# Side-chain requirements for an antibody against an ArsR-family regulator

A site that mixes exposed rings and aliphatic side chains with acidic and other polar groups poses a double problem: a binder must cover the nonpolar surface while supplying partners for the polar atoms it shields from water. The site considered here belongs to an ArsR-family transcriptional regulator from Bacillota, and the binder is an antibody Fv.

Target sequence: MSLTRVFRALADETRRQILQLLQEGDLTAGEIAAHFELSWPTISHHLNVLKQAHLVQDYRKGQHIYYSLNTTVFQEVMSWVMALMAERERKKAGEAGRRGKEKQGGEGGCRRKIRARTMLSPGEA

Starting design: VH: EVTLKESGPALVKPTQTLTLTCTFSGFPESFSKIGAGWIRQPPGKALEWLANILQTGYKHYNPSLKNRLTISKDTSKNQVVLTMTNMDPVDTATYYCARLFDLVFAVWGQGTMVTVSS VL: DIQMTQSPSSLSASVGDRVTITCLASEDIDDKVAWYQQKPGKAPKLLIYAADTLQSGVPSRFSGSGSGTDYTLTISSLQPEDFATYYCQQYFSFPFTFGGGTKVEIK

In silico complex, binder last:
């Protein structure tokens, strides 16, 4: 997973809205496009950016291609944010001499198991 | 196998409100994830799109009919409902509901003929 | 609004003939076209979508082609059950619009 690709993908409001639509279930590209005043090629571009960031996955069901959220990537991003916040608190405490007690490998590993609060679903189709 | 059946009055007087109901049956997934649309066909004439409701509840209306149309889903009854106000004899047509899938009308009901006359 | 101009409005053909129906969109619709068959007194039936994708259960003698503004439905060998009216429809943008129809009759 590339954090740079993920944050670039999340920076666009339309892409965030697409992710919100997919929270309720899997959709085809056409169904997604019908929710916006944007062209089909523009929506296809957004979906490709999201797919390259691994924020969505596509799969075939019957004769159609569906898009679903990739909840694993969201969990990894949340773990990174939580680790960053924990590192800031550790540095504040380390100014009082805790630097010499720094555990070299213990910080942040458990945060990869942060349960997503959103009830994201690959949906139906 | 998904099937659709339109129901409603066969005869409506001018200025009255038409309410048509489309009942879905035979589908394996949740009805709340079913998109639908309404299309009409005057006798001997071409098809005219009226309205869509997507599986998300998002709606589209034919602007040529201005604010006369309302589409909704009743998930407790597996129904999609179309309301059309201020009916006029030019609105005499066969009204079809259809399952909307990937923006295409994949499965159609048999249609219901609505005549608007005094 | 995107206009769909369908031609011919009617044609007469014999069983076994190759039949071609055309649909011209008023602007580029990016292959977002569907074709429907309607027999007298019956609801339309989807044949083709995305310009060239055959709907499940539709006989292989039906095919679609075209791009941009010009689209074609072809019946490679007309059968008795194919005498019907055919409609194209764009779903590129709202409002969705249909062609005027092509009535295919027995010669």
């Amino acid at each position: 997973m590339s954090l740079t690709r993920v944050f670039r993908a999340l920076a666009d409001e339309t892409r965030r809205q697409i992710l919100q639509l997919l929270q309720e279930g899997d959709l085809t590209a056409g169904e997604i496009a019908a929710h916006f005043e944007l062209s089909w090629p523009t929506i296809s571009h957004h979906l490709n950016v999201l797919k390259q960031a691994h924020l969505v996955q596509d799969y075939r069901k019957g004769q159609h291609i569906y898009y679903s959220l990739n909840t694993t990537v969201f969990q990894e991003v949340m773990s990174w944010v939580m680790a960053l916040m924990a590192e800031r608190e550790r540095k504040k405490a380390g100014e009082a001499g805790r630097r010499g007690k720094e555990k070299q490998g213990g910080e942040g590993g458990c945060r990869r198991k942060i349960r997503a609060r959103t009830m994201l679903s690959p949906g139906e189709a | 196998e998904v099937t659709l059946k339109e129901s409603g009055p066969a005869l409506v007087k001018p200025t009255q409100t038409l309410t048509l109901t489309c009942t879905f049956s035979g589908f394996p997934e949740s009805f709340s994830k079913i998109g639908a649309g309404w299309i009409r066909q005057p006798p001997g004439k071409a098809l005219e799109w009226l309205a869509n409701i997507l599986q998300t509840g998002y709606k589209h209306y034919n602007p040529s009919l201005k604010n006369r149309l309302t589409i909704s889903k009743d998930t407790s009854k597996n129904q999609v409902v179309l309301t059309m106000t201020n009916m006029d004899p030019v609105d005499t047509a066969t009204y079809y509901c259809a399952r909307l899938f990937d923006l295409v009308f994949a499965v159609w009901g048999q249609g219901t003929m609505v005549t608007v006359s005094s | 609004d995107i206009q769909m101009t369908q031609s011919p409005s009617s044609l007469s053909a014999s069983v076994g003939d190759r039949v071609t129906i055309t649909c011209l969109a008023s602007e580029d619709i990016d292959d977002k076209v569907a074709w429907y068959q309607q027999k007298p007194g019956k609801a339309p039936k989807l044949l083709i979508y995305a310009a060239d994708t055959l709907q499940s259960g539709v006989p292989s003698r039906f095919s679609g082609s075209g791009s941009g503004t010009d689209y074609t439905l072809t019946i490679s060998s007309l059968q008795p059950e194919d005498f019907a009216t055919y409609y194209c429809q764009q779903y590129f943008s709202f409002p969705f619009t249909f062609g005027g129809g092509t009535k295919v009759e027995i010669k």

All structures are modelled, and all effects on binding are predicted from them rather than measured. Numbering runs sequentially along each chain, without an antibody scheme. Binder residues are marked heavy or light, and all others belong to the target. Each candidate is built on and compared with the baseline, the best design up to that point.

## 1. Heavy 103 and light 91

Following L to F at heavy position 103 and Y to L at light position 91, predicted binding is greatly reduced. In the baseline, heavy L103 in CDR-H3 rests against target G30, A34 and W40, and light Y91 in CDR-L3 also meets W40. The candidate cannot be placed reliably, so a spoiled fit around the tryptophan is only an inference.

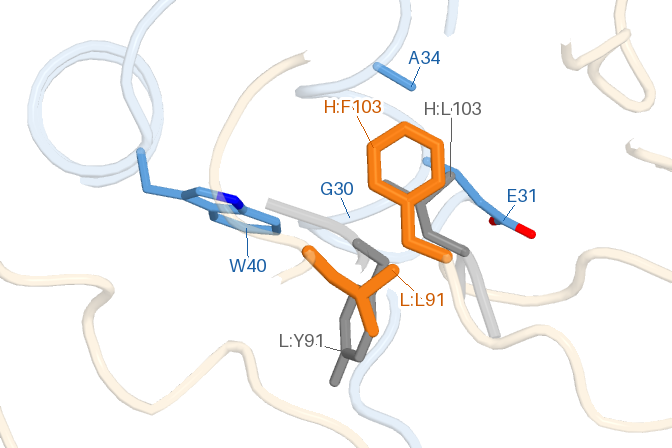
L to F at heavy 103 and Y to L at light 91, with old side chains gray, new ones orange, and target G30, E31, A34 and W40 blue. Here and below, any dashes link polar atoms that lie close in one sampled model; the description keeps to bonds found in a majority of the models.

## 2. Heavy 55 and 56

The variant with Q to H at heavy position 55 and T to A at heavy position 56 is predicted to bind far less tightly than the baseline. Both original CDR-H2 residues touch target L27; heavy Q55 hydrogen-bonds to E31, and heavy T56 to H35. No dependable pose emerges, but alanine lacks a hydroxyl and histidine may not reproduce glutamine's reach.

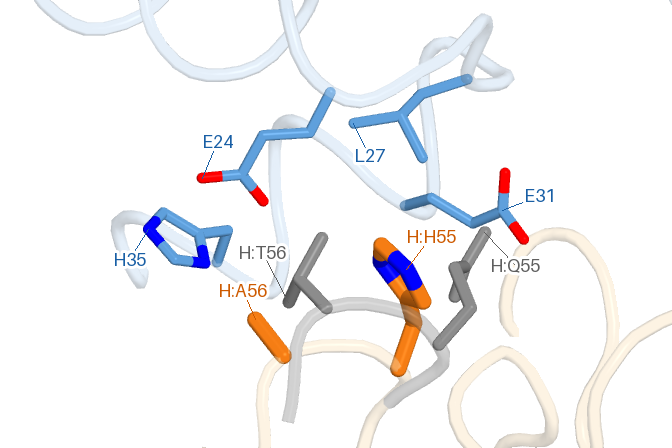
Q to H at heavy 55 and T to A at heavy 56, with target L27, E31 and H35.

## 3. Heavy 56 and light 92

Under T to A at heavy position 56 and F to I at light position 92, the modelled interface becomes much weaker. The mutations remove the hydroxyl beside target H35 and a CDR-L3 ring that lies against W40. Either loss could matter, and the new contacts are uncertain.

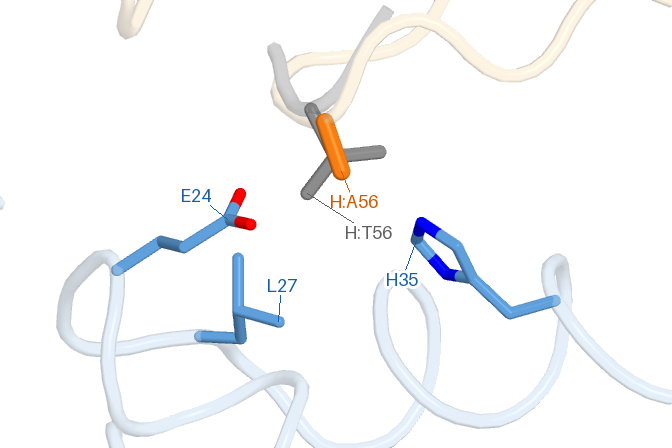
T to A at heavy 56, laid onto the baseline pose beside target E24, L27 and H35.

## 4. Heavy 55 and light 49

This candidate carries Q to T at heavy position 55 and Y to K at light position 49. Predicted affinity worsens sharply. Threonine may be too short to reach target E31, while lysine replaces a framework ring that covers H64. Without a trustworthy pose, both explanations remain tentative.

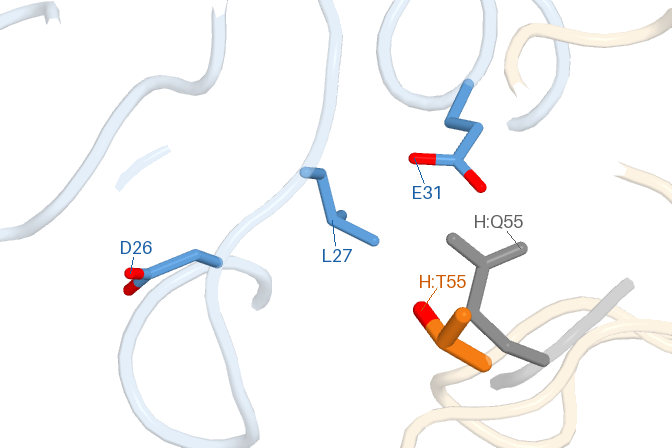
Q to T at heavy 55, with target D26, L27 and E31.

## 5. Heavy 35 and 101

Following G to S at heavy position 35 and F to T at heavy position 101, predicted binding is enhanced. Heavy 35, in CDR-H1, makes no persistent target contact before or after. In CDR-H3, threonine keeps the phenylalanine's contact with target H64 but gives up Y66. The contacts do not explain the gain. Both mutations enter the baseline.

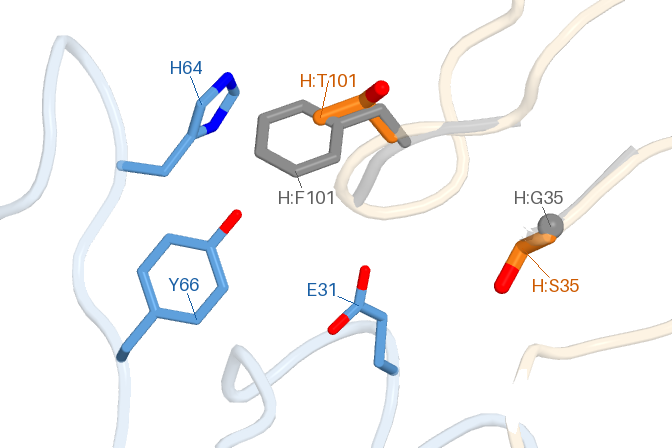
G to S at heavy 35 and F to T at heavy 101, with target E31, H64 and Y66.

## 6. Heavy 55 and 56

With Q to R at heavy position 55 and T to N at heavy position 56, the variant is expected to bind much less tightly. Both baseline residues lie against target L27, and heavy T56 still hydrogen-bonds to H35. Asparagine can form hydrogen bonds but lacks threonine's methyl group, a possible cost that the poorly defined pose cannot confirm.

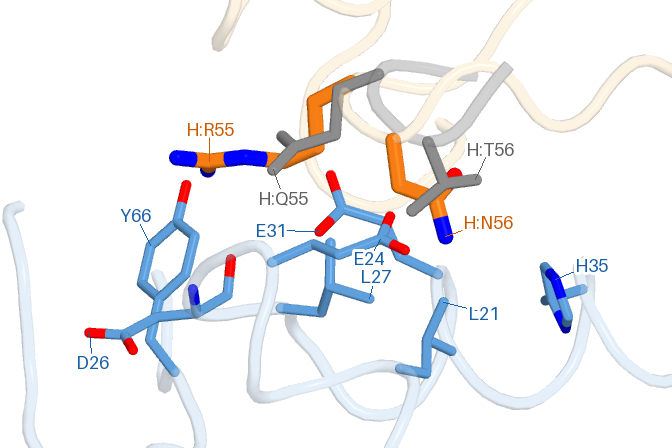
Q to R at heavy 55 and T to N at heavy 56, with target L21, L27, E31 and H35.

## 7. Light 53 and 91

Under T to L at light position 53 and Y to R at light position 91, the computed interface becomes far weaker. Light T53 in CDR-L2 only grazes target Q63, whereas light Y91 sits against W40. Exchanging that ring for a flexible cation is a plausible cause, although the mutations are not separated and the candidate's placement is unresolved.

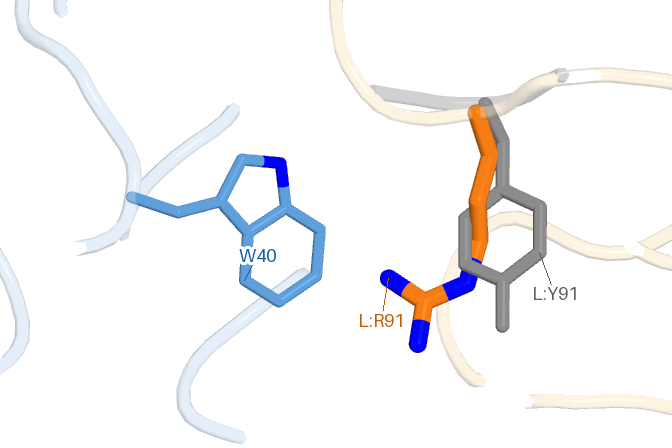
Y to R at light 91, laid onto the baseline pose beside target W40.

## 8. Heavy 58 and light 92

The mutations here are Y to K at heavy position 58 and F to Y at light position 92. Predicted affinity improves. Heavy K58 in CDR-H2 retains the tyrosine's packing against target H35 and adds a salt bridge to E37, as suits a hydrocarbon chain ending in a positive charge. Light Y92 preserves both the packing and the backbone hydrogen bond with W40.

Elsewhere, heavy L54 gains contact with A34 and H35, and heavy T56 with L21, while the backbone of heavy D102 loses its hydrogen bond to E31. The salt bridge may contribute, but its effect is not isolated. Both mutations are carried forward.

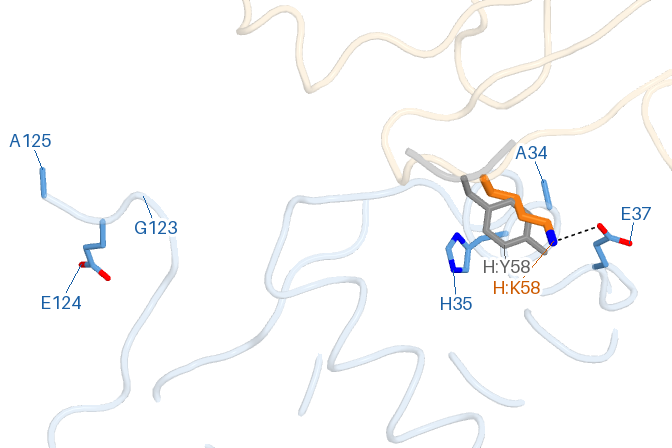
Y to K at heavy 58, with target A34, H35 and E37.

## 9. Light 56 and 94

Following S to I at light position 56 and F to W at light position 94, modelled binding is strongly reduced. Light S56 bonds to target Q63 through its own backbone, which isoleucine could in principle also do. Light F94 covers A34, where tryptophan may be too bulky. No reliable structure is available to test this.

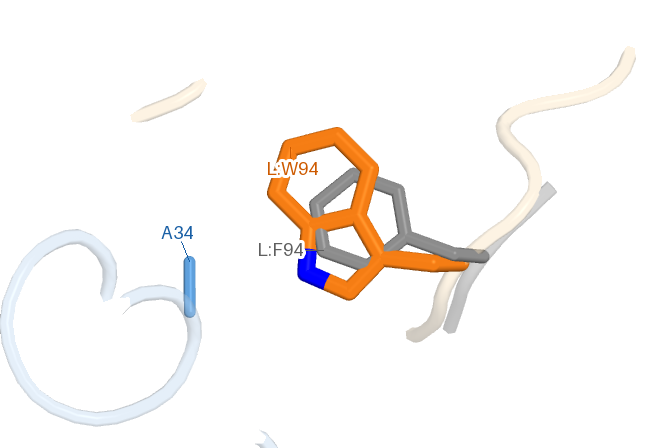
F to W at light 94, laid onto the baseline pose beside target A34.

## 10. Heavy 56 and light 91

The variant combining T to F at heavy position 56 with Y to M at light position 91 is predicted to bind far less tightly. The binder shifts: heavy 56 leaves target L21, L27 and H35 for Q23 and E24, and light 91 leaves W40 and merely brushes Y59. Heavy L54 loses H35, heavy L103 loses W40, and heavy E29 loses its salt bridge to K61. An oversized residue at one position and a missing ring at the other may together dislodge the Fv.

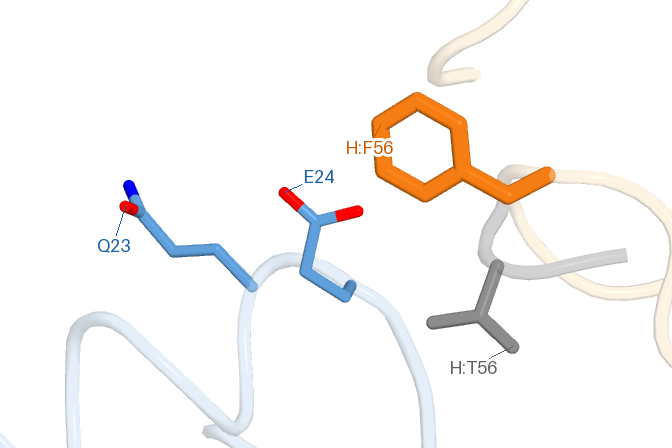
T to F at heavy 56, with the baseline binder laid onto the new pose beside target Q23 and E24.

## 11. Heavy 56 and light 92

Under T to D at heavy position 56 and Y to F at light position 92, the predicted interface becomes much weaker. Light F92 keeps the same interactions with target W40. Heavy D56 retains L21 and the hydrogen bond to H35 but no longer meets L27. A carboxylate may be costly to bury beside these leucines, although the loss of the tyrosine hydroxyl could also contribute.

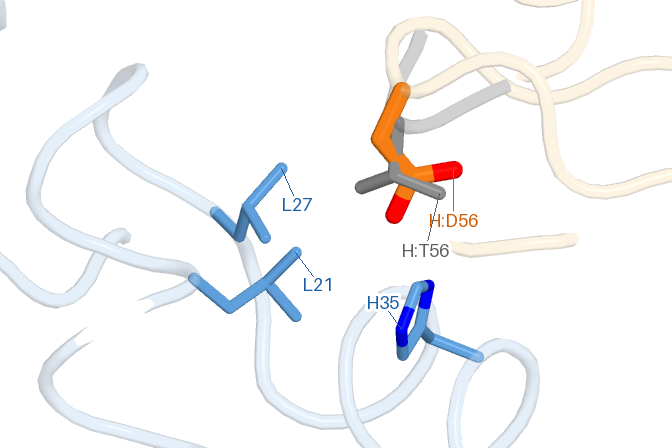
T to D at heavy 56, with target L21, L27 and H35.

## 12. Light 92 and 94

This candidate pairs Y to T at light position 92 with F to Y at light position 94. Computed affinity worsens greatly. The Fv adopts a different pose, in which these positions abandon target W40 and A34. Both form backbone hydrogen bonds with R60, and light Y94 lies against Y59 and K61. The new contacts appear to be poor substitutes for the original aromatic packing.

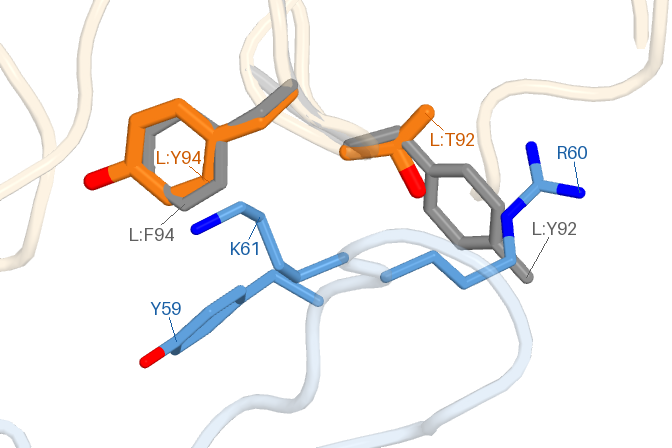
Y to T at light 92 and F to Y at light 94, with the baseline binder laid onto the new pose beside target Y59, R60 and K61.

## 13. Heavy 55 and 58

Following Q to R at heavy position 55 and K to Y at heavy position 58, predicted binding is reduced. Heavy R55 stays against target L27 and trades a hydrogen bond to the D26 backbone for a salt bridge with E31. Heavy Y58 keeps H35 but forfeits the packing and salt bridge with E37. The result suggests that one ion pair cannot simply stand in for another.

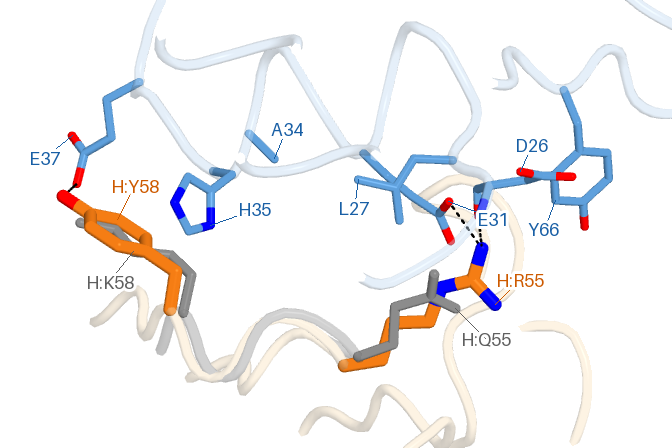
Q to R at heavy 55 and K to Y at heavy 58, with target D26, L27, E31, H35 and E37.

## 14. Heavy 101 and 104

With T to L at heavy position 101 and V to I at heavy position 104, the variant is expected to bind more tightly than the baseline. Heavy L101 maintains contact with target H64, and heavy I104 just reaches it, whereas valine has no lasting target contact. Heavy S35 and Q55 gain hydrogen bonds to target E31, and heavy D102 exchanges its hydrogen bond to H64 for one to the G30 backbone. The larger aliphatic residues may act indirectly by adjusting CDR-H3. Both are retained.

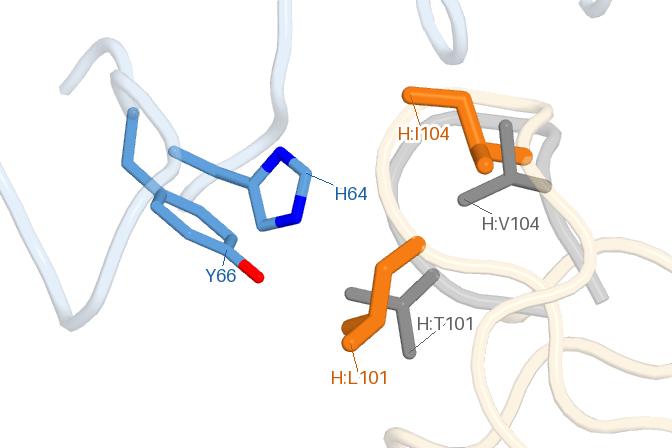
T to L at heavy 101 and V to I at heavy 104, with target H64 and Y66.

## What the target asks of a binder

Candidate 14 is the best design overall, differing from the start by heavy S35, K58, L101 and I104 and light Y92. Its predicted binding is far better than that of the starting design, and its interface is modelled with moderate confidence.

Final design: VH: EVTLKESGPALVKPTQTLTLTCTFSGFPESFSKISAGWIRQPPGKALEWLANILQTGKKHYNPSLKNRLTISKDTSKNQVVLTMTNMDPVDTATYYCARLLDLIFAVWGQGTMVTVSS VL: DIQMTQSPSSLSASVGDRVTITCLASEDIDDKVAWYQQKPGKAPKLLIYAADTLQSGVPSRFSGSGSGTDYTLTISSLQPEDFATYYCQQYYSFPFTFGGGTKVEIK

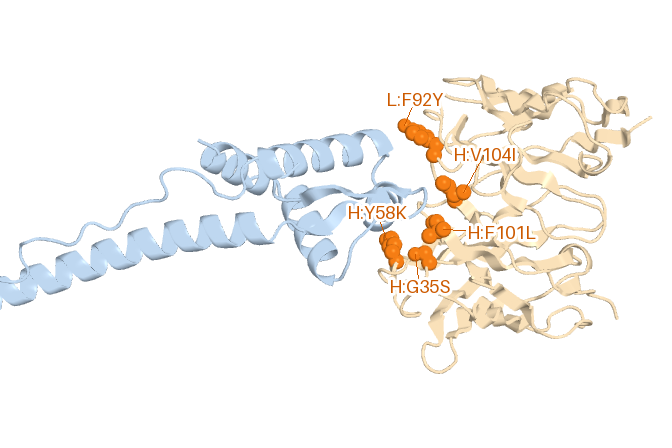
The whole final complex, with the target pale blue, the binder pale orange, and side chains that differ from the start as orange spheres.

Because the mutations come in pairs, preferences at single positions are inferred. The predictions favor aromatic residues at light 91 and 92 and leucine at heavy 103 around target W40, with phenylalanine at light 94 over A34. In CDR-H2 they favor glutamine at heavy 55 for L27 and E31, a small, neutral threonine at heavy 56 among L21, L27 and H35, and lysine at heavy 58 within reach of E37. Target H64 is best served by aliphatic residues at heavy 101 and 104 alongside light Y49, while heavy S35 and D102 supply hydrogen bonds to target E31, T28 and G30.

The predictions disfavor candidates that remove the rings beside W40, enlarge heavy 103 or light 94, or replace the glutamine and threonine at heavy 55 and 56, even when the replacement keeps a hydrogen bond or offers a new salt bridge.